# Nanobody replacements against a Listeria HTH crp-type domain-containing protein

The starting design is a 122-residue nanobody (VHH) modelled against an HTH crp-type domain-containing protein from Listeria.

Target sequence: MEYLDYYRILKKDKFIENMVRQELTGKKRHFQKGDRMPLEKDRILLIDRGALILCNESTFLRCFKMDDYIYAIDPQDNQIGEMALEAAEQTTLREYDAREFLNYLEQKHLLSNFFLQELGKAQKWSYRQTKRVLISAEERVISVLQELVEQFGKEIAQGIVILPKWIKIVTLAKLSGCSRNMASRSIQNLKDKDIITQENMPWQINYKALANLYN

Starting nanobody: QVQLQESGGGLVQPGGSLTLSCAASGYTFSNNIVGWFRQAPGKENEGVAAISAFSGETTYADSVKGRFTISRDNAKDTVYLRMNSLKPEDTAIYYCASFDRFNNVPGLNDYWGQGTQVTVSS

Computed backbone of the complex, before any changes:
């Protein structure tokens, strides 16, 4: 079995996440919607349920879902120290000491697999951010919605997903860096095209039609 | 004090080539997204090309794909825009801009150069 084939199997099955939950003691944390915590260095968080939003004051930067890791291991990144995590909904997570977590993975011969997994996520996110600086605010709203469908979409019929109730116009505006009116206009355009088919929350979305907008 | 300085603009015939440079002072490009933008007379500012902070991945507006290439030289803190097969509609003031890798919104925690004129005319 080639290394990349093995890596894809481990990632698909959430092998590292499941093993860490079973074998490594972490501090369980519970948050209500709107609760904030600082992004602390030398910690690794693993989300068990719910969602956290990385934020800087009133700006929303990135969403994290179940089975995502959140960490700030590089002390040279001073911008991390001004960031916080906000619970988008009721959220539970496990907090690990970063040194203990990484040593455990090294003992299991999984440290390189973990870093490859996390590097892949970082590269995908970085590319998405780079594309977003070139496009209009309306296009950013659609790009953010595409990302949220990928992260949080729950399929209810072939080609149709629903999103969590916390994903509202104001959420899209904050993640897109635009006004609520701009986000509302972009969403209304998608409703006019029958890409969003539910007027009230939760929205029902034709994710194939959405994915084909703006590539 | 962070400053971005563009250079390399000028007058060129259709089909010609130019390379723009954007040099940073008091600042390091390696942690930021850097983009080129242009504004033609009477038009809104338009994104042209960007290069990522993390992996050097590039992206382009559809109007310039295959003709323009963005690159960076981190040792010189300089970003380049190589423009080939220039058309009259490429005539604009070209600006470089730098964005925090966490903030992808123009106009918020970003830095802009003063611009360099590119004119494509026979």
């Amino acid at each position: 079995m080639e290394y990349l084939d093995y890596y894809r199997i481990l990632k698909k099955d959430k092998f590292i996440e499941n093993m860490v939950r079973q074998e490594l003691t972490g501090k369980k944390r519970h948050f209500q919607k709107g609760d904030r915590m600082p992004l602390e260095k030398d910690r690794i968080l693993l989300i068990d349920r719910g969602a956290l939003i990385l934020c800087n004051e009133s700006t929303f930067l990135r969403c994290f879902k179940m089975d995502d890791y959140i960490y700030a291991i590089d002390p040279q990144d001073n911008q991390i120290g001004e960031m916080a995590l906000e619970a988008a909904e009721q959220t539970t997570l496990r907090e690990y000491d970063a040194r203990e977590f990484l040593n455990y993975l090294e003992q299991k011969h999984l440290l390189s697999n973990f870093f490859l997994q996390e590097l892949g996520k970082a590269q995908k996110w970085s590319y998405r951010q780079t594309k977003r600086v070139l496009i209009s605010a309306e296009e950013r709203v659609i790009s953010v919605l595409q990302e949220l469908v990928e992260q949080f979409g729950k399929e209810i019929a072939q080609g149709i997903v629903i999103l969590p109730k916390w994903i509202k116009i104001v959420t899209l505006a904050k993640l897109s860096g635009c006004s609520r009116n701009m986000a509302s206009r972009s969403i209304q355009n998608l409703k006019d095209k029958d890409i969003i088919t539910q007027e009230n929350m939760p929205w029902q979305i034709n994710y194939k039609a959405l994915a084909n907008l703006y590539n | 004090q962070v400053q971005l300085q563009e250079s390399g603009g000028g007058l060129v015939q259709p089909g010609g080539s130019l390379t723009l440079s954007c040099a940073a002072s008091g600042y390091t490009f390696s942690n930021n997204i850097v983009g080129w933008f242009r504004q033609a007379p009477g038009k809104e500012n338009e994104g042209v090309a960007a290069i990522s902070a993390f992996s050097g991945e590039t992206t382009y507006a559809d109007s310039v794909k295959g003709r323009f290439t963005i690159s960076r030289d981190n040792a010189k803190d300089t970003v380049y825009l190589r423009m080939n097969s220039l058309k009259p509609e490429d005539t604009a003031i070209y600006y470089c801009a730098s964005f925090d890798r966490f903030n992808n919104v123009p106009g918020l925690n970003d830095y802009w150069g003063q611009g360099t004129q590119v004119t494509v005319s026979s």

Every structure and binding outcome here comes from computation, not experiment. Numbering is sequential along each chain rather than by an antibody scheme, and residues are the nanobody's unless marked as the target's.

The nanobody lies along a helical stretch of the target. CDR2 covers target Q123, S126, Y127 and T130, while I33 (CDR1) and F99 (CDR3) meet target V133. Framework F37 and CDR2 A50 rest against target L134. In CDR3, D100 hydrogen-bonds to target Q79, and R101 forms a salt bridge with target D77.

## E57I and P106N

What follows from E57I in CDR2 and P106N in CDR3?

Prediction: The variant ranks better and becomes the parent sequence. E57 lay against target Y127, whereas I57 also reaches target Q123 and S126, suggesting that this helical surface suits a nonpolar side chain. Position 106 moves from target R140 to G177. The pose shifts, and nanobody T59 gains a hydrogen bond to the target T130 backbone. Either replacement could be responsible.

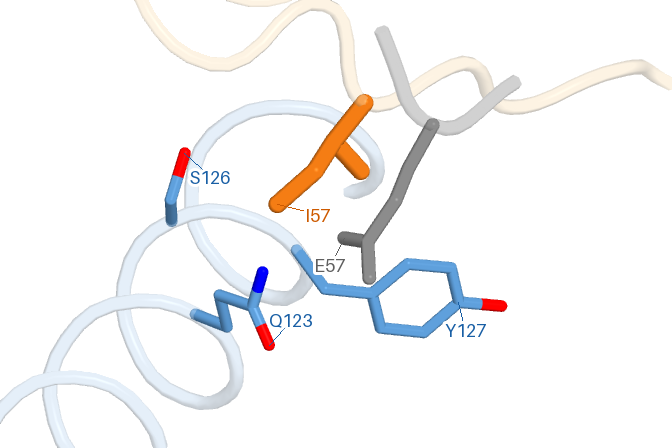
E57I beside target Q123, S126 and Y127, with the old side chain gray, the new orange and target residues blue. The close-ups each come from a single predicted structure, whose polar contacts are dashed; the description keeps to bonds found in a majority of the models.

## S52E and T58W

How does CDR2 respond to S52E with T58W?

Prediction: Predicted binding is reduced. Old and new side chains alike only graze the target helix. Neighbouring nanobody T59 gains target L134 but loses target Y127 and its backbone hydrogen bond to target T130, so the cost may be indirect.

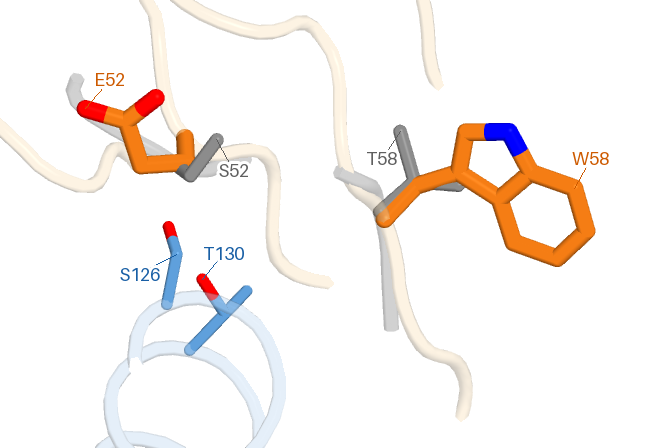
S52E and T58W with target S126 and T130.

## S52V and S55R

What if CDR2 takes S52V and S55R?

Prediction: This variant ranks far worse and cannot be placed reliably on the target. In the parent sequence, S55 hydrogen-bonds to target S126, with S52 nearby. A long arginine might not fit there, but no dependable new contacts test that idea.

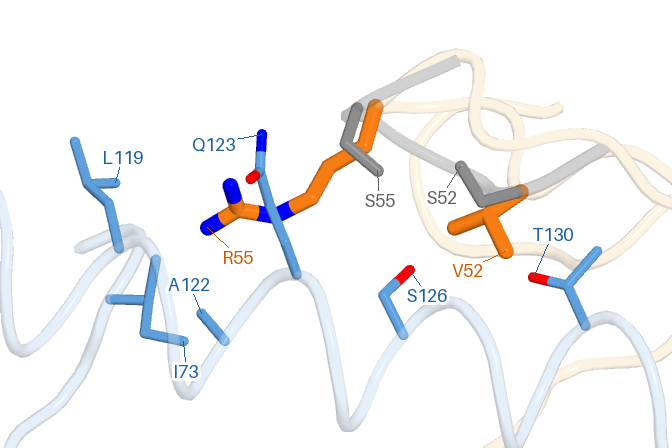
S52V and S55R laid onto the parent pose, near target Q123, S126 and T130.

## N31F and G107Y

What do the aromatic replacements N31F in CDR1 and G107Y in CDR3 do?

Prediction: They are predicted to diminish binding. N31 skimmed target D77, whereas F31 rests against target Q76. Y107 brushes target N56, where glycine had no lasting contact. These contacts do not explain the decline.

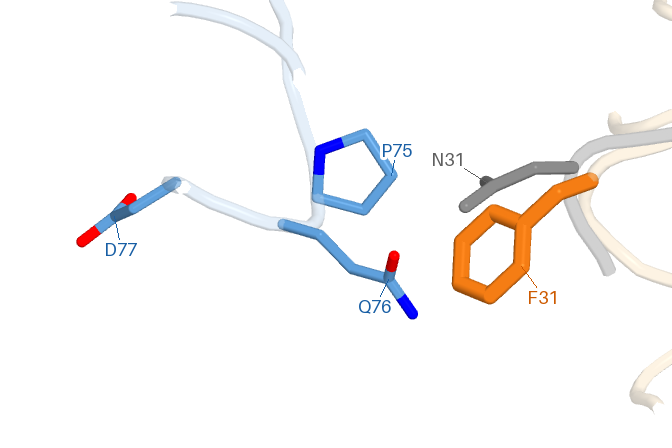
N31F with target P75, Q76 and D77.

## S52T and N106R

How does S52T in CDR2 fare with N106R in CDR3?

Prediction: The result is a far poorer predicted binder. T52 sits more firmly against target T130 than serine did. However, R106 trades asparagine's contact with target G177 for a place near target R140, and repulsion between these positive charges plausibly dominates.

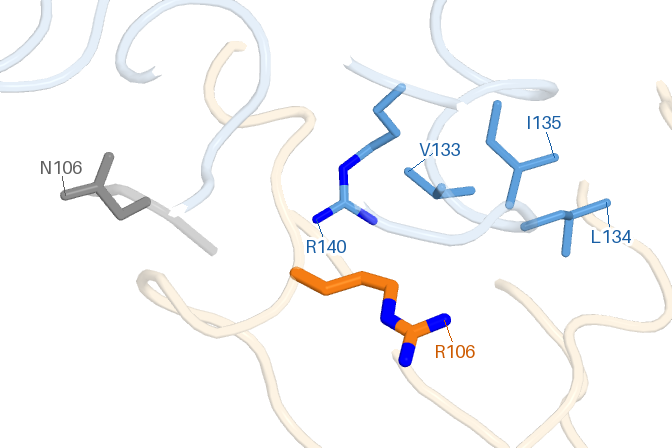
N106R near target V133, L134 and R140, with the parent laid onto the new pose.

## R101S and F102N

What happens when CDR3 takes the smaller, polar replacements R101S and F102N?

Prediction: The pair ranks worse. R101 only skirts target L61 and Q129 in this parent, and serine has no stable partner. N102 keeps phenylalanine's contact with target M83 but loses target L61, probably covering that hydrophobic patch less well.

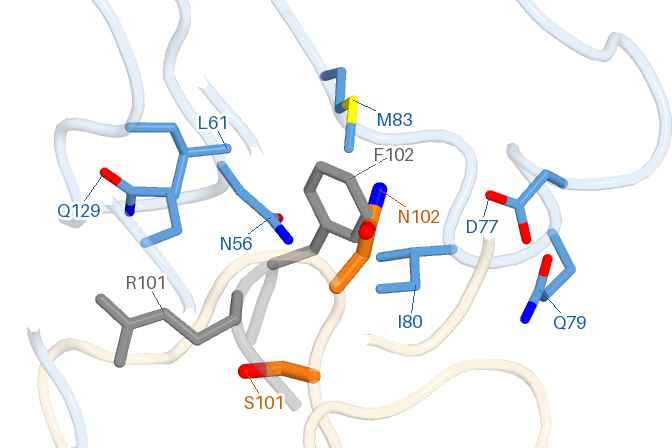
R101S and F102N with target L61, M83 and Q129.

## F99R and F102L

What is the effect of F99R and F102L in CDR3?

Prediction: Predicted binding is greatly reduced, and no trustworthy pose emerges. The parent's F99 lies against target V133, and F102 against target L61 and M83. Placing a charge beside valine may be costly, although the smaller leucine could also contribute.

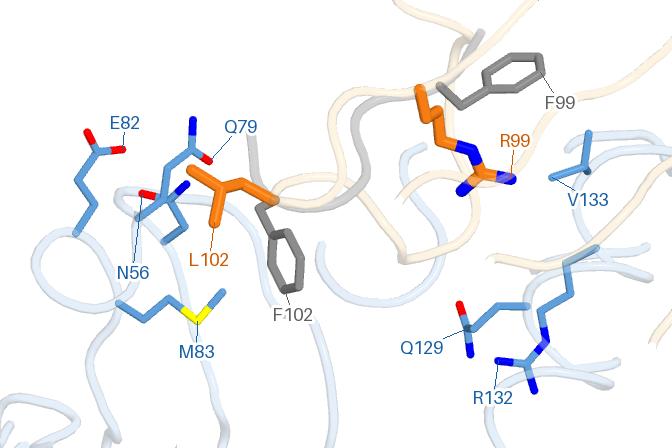
F99R and F102L with target M83, R132 and V133.

## A50W and I51T

Where do A50W and I51T, at the start of CDR2, leave the design?

Prediction: It ranks far worse, without a credible binding position. A50 sits against target L134, while I51 hardly reaches target T130. Tryptophan may be too large for alanine's space, or threonine may disturb the loop's support.

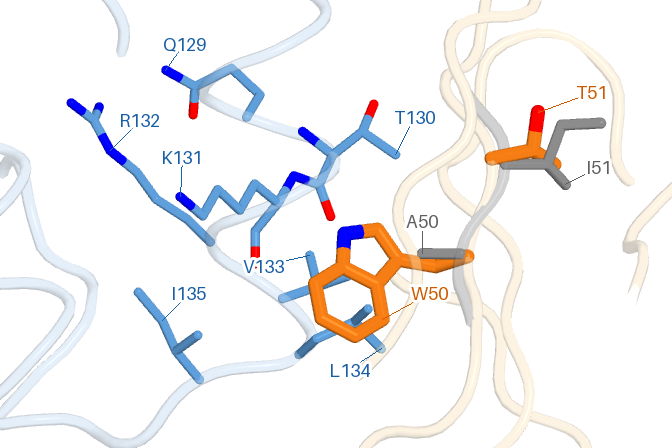
A50W and I51T laid onto the parent pose, near target T130 and L134.

## S52N and N103M

What comes of S52N in CDR2 with N103M in CDR3?

Prediction: Predicted binding is improved, and both replacements enter the parent sequence. N52 turns serine's marginal contact into a hydrogen bond with target S126. M103 lies against target V133 and R140, where asparagine had no steady partner, and F54 gains target D74. Both the amide's reach and methionine's nonpolar surface may help.

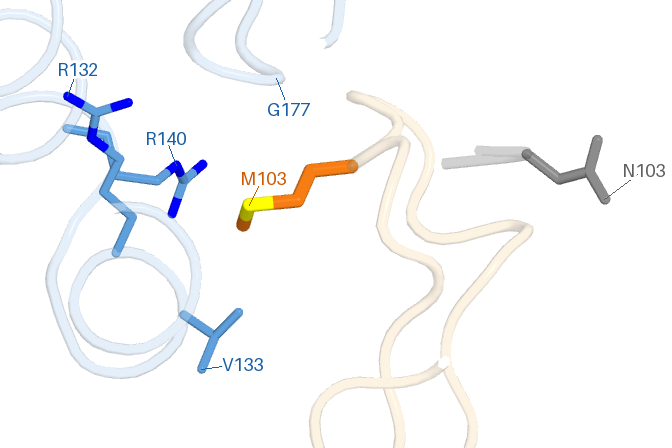
N103M near target V133 and R140, with the previous parent laid onto the new pose.

## I33V and F102V

How do I33V in CDR1 and F102V in CDR3 compare with this parent?

Prediction: They make a much poorer predicted binder. V33 keeps target T130 and V133 but loses target Q129. F102 spanned target C55, N56, T59, L61 and M83, of which valine retains only L61. Hydrophobic character without sufficient size seems inadequate.

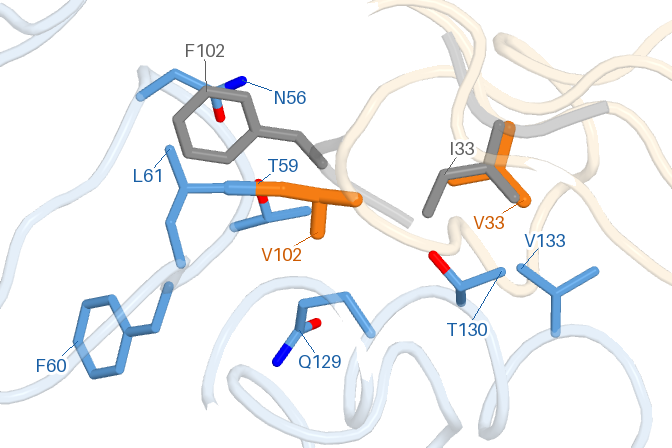
I33V and F102V with target N56, L61, Q129 and V133.

## F99A and F102M

What if CDR3 carries F99A and F102M?

Prediction: The variant ranks worse. A99 loses target V133, and M102 holds none of phenylalanine's contacts. The pose shifts, separating F37 from target L134 and D100 from target Q79. One or both rings may help seat the nanobody.

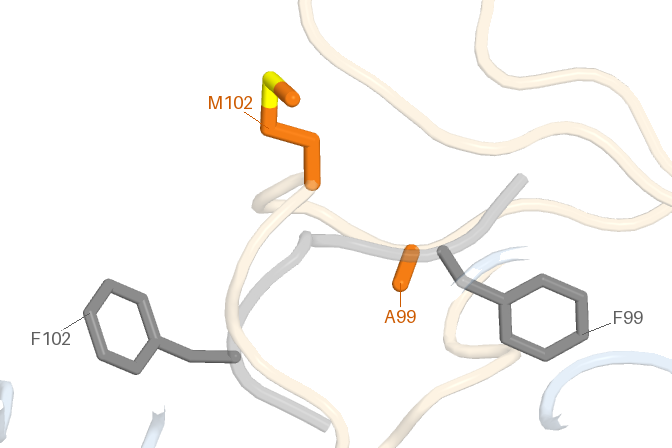
F99A and F102M, with the parent laid onto the new pose and no target residue close enough to draw.

## N31D and R101G

What follows from N31D in CDR1 and R101G in CDR3?

Prediction: Together they are predicted to diminish binding. N31 hydrogen-bonded to target D77, while R101 formed a salt bridge with it and a hydrogen bond to target Q79. Glycine offers neither, and D31 brings a negative charge near target D77. The pose shifts, plausibly because attraction gives way to repulsion.

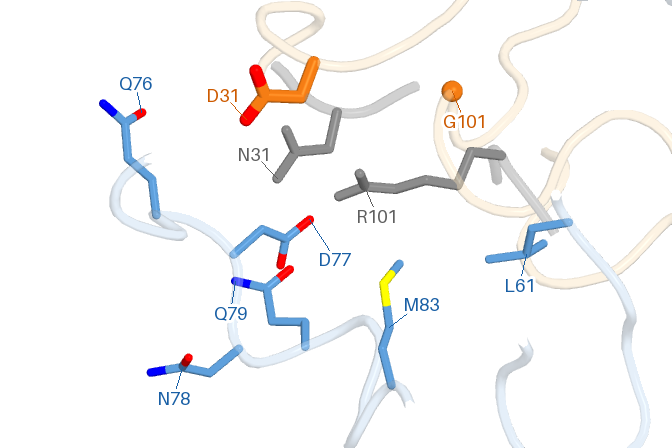
N31D and R101G with target D77 and Q79.

## I33T and M103S

How do the hydroxyl-bearing replacements I33T in CDR1 and M103S in CDR3 fare?

Prediction: This is a poorer predicted binder. T33 loses target Q129, S103 gives up target V133 and R140, and N52 no longer hydrogen-bonds to target S126. Reduced nonpolar coverage is a possible cause, though the replacements cannot be judged separately.

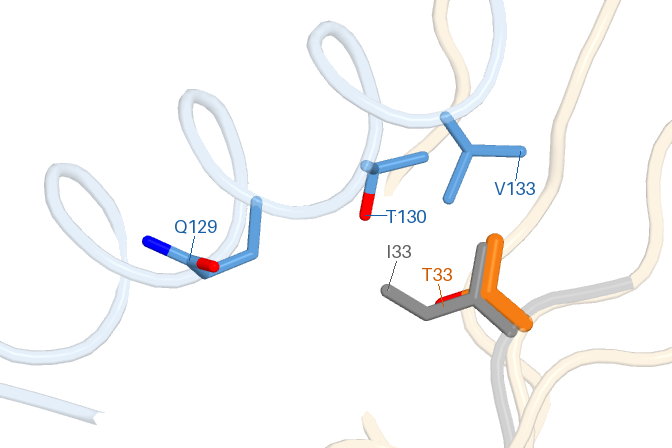
I33T with target Q129, T130 and V133.

## A50R and T59D

What does CDR2 make of the charged replacements A50R and T59D?

Prediction: Predicted binding is sharply reduced, with no reliable placement. In the parent, A50 meets target L134, and nanobody T59 nestles against target Y127, T130 and K131 while hydrogen-bonding to the backbone. This close fit probably accommodates bulk or buried charge poorly.

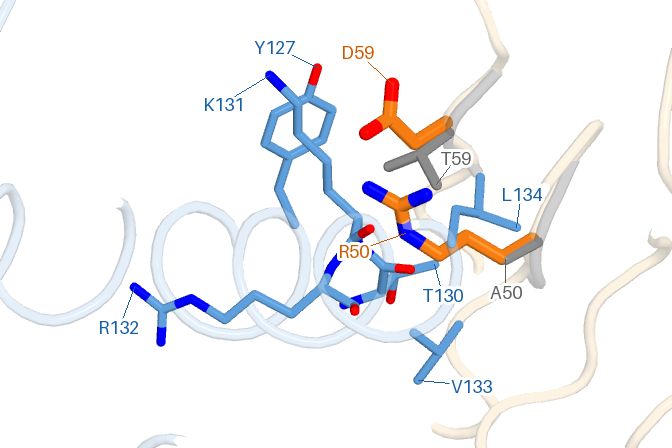
A50R and T59D laid onto the parent pose, near target Y127, T130, K131 and L134.

## D100S and M103N

What results from D100S and M103N in CDR3?

Prediction: The pair is predicted to boost binding and is carried forward. S100 preserves the hydrogen bond to target Q79 without a negative charge, which may suit the neighbourhood of target D77. The restored N103 leaves target V133 and R140 and hydrogen-bonds to N56 on a target strand. F102 gains target D77 and I80 while losing its packing against target N56 and L61, suggesting a local rearrangement.

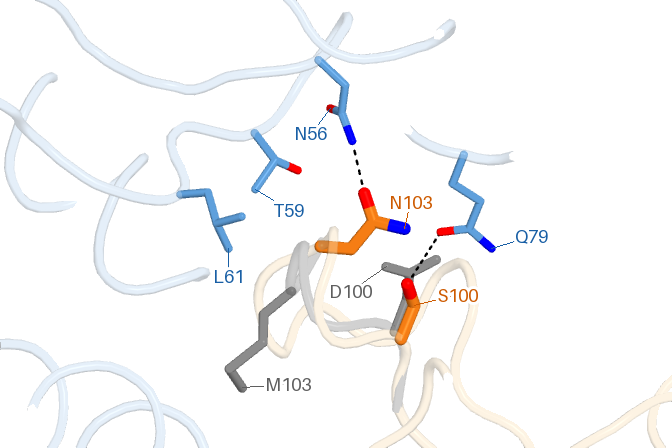
D100S and M103N near target N56 and Q79, with the previous parent laid onto the new pose.

## The resulting design and the target's preferences

The best design overall: QVQLQESGGGLVQPGGSLTLSCAASGYTFSNNIVGWFRQAPGKENEGVAAINAFSGITTYADSVKGRFTISRDNAKDTVYLRMNSLKPEDTAIYYCASFSRFNNVNGLNDYWGQGTQVTVSS

It carries S52N, E57I, D100S and P106N, ranks far better than the start, and has a confidently predicted interface.

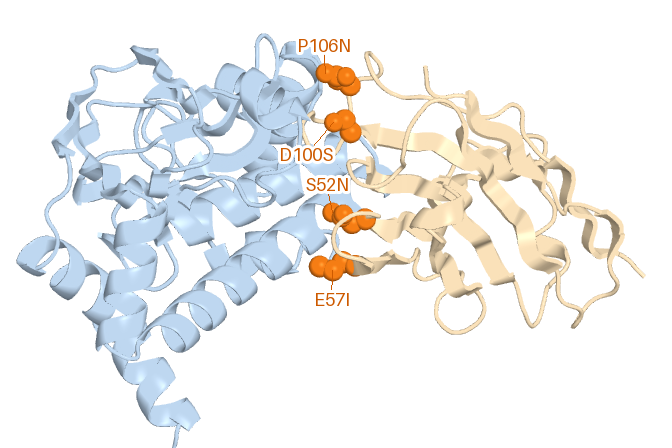
The final complex, with the target pale blue, the nanobody pale orange and side chains that differ from the start as orange spheres.

Because replacements came in pairs, preferences at single positions are inferences. Along the helical stretch from target Q123 to L134, the predictions favor nonpolar coverage from I33, F37, I57 and F99, with a small residue at 50. Neutral polar groups complete that face: N52 and S55 hydrogen-bond to target S126, and nanobody T59 to the target T130 backbone.

Around target D77 and Q79, they favor N31, an uncharged S100 and a positive R101, with the F102 ring against target I80 and M83. Position 103 appears adaptable, serving through methionine packing or an asparagine hydrogen bond.

The predictions argue against bulk at 50, shrinking I33, removing the rings at 99 and 102, and placing like charges beside target D77 or R140.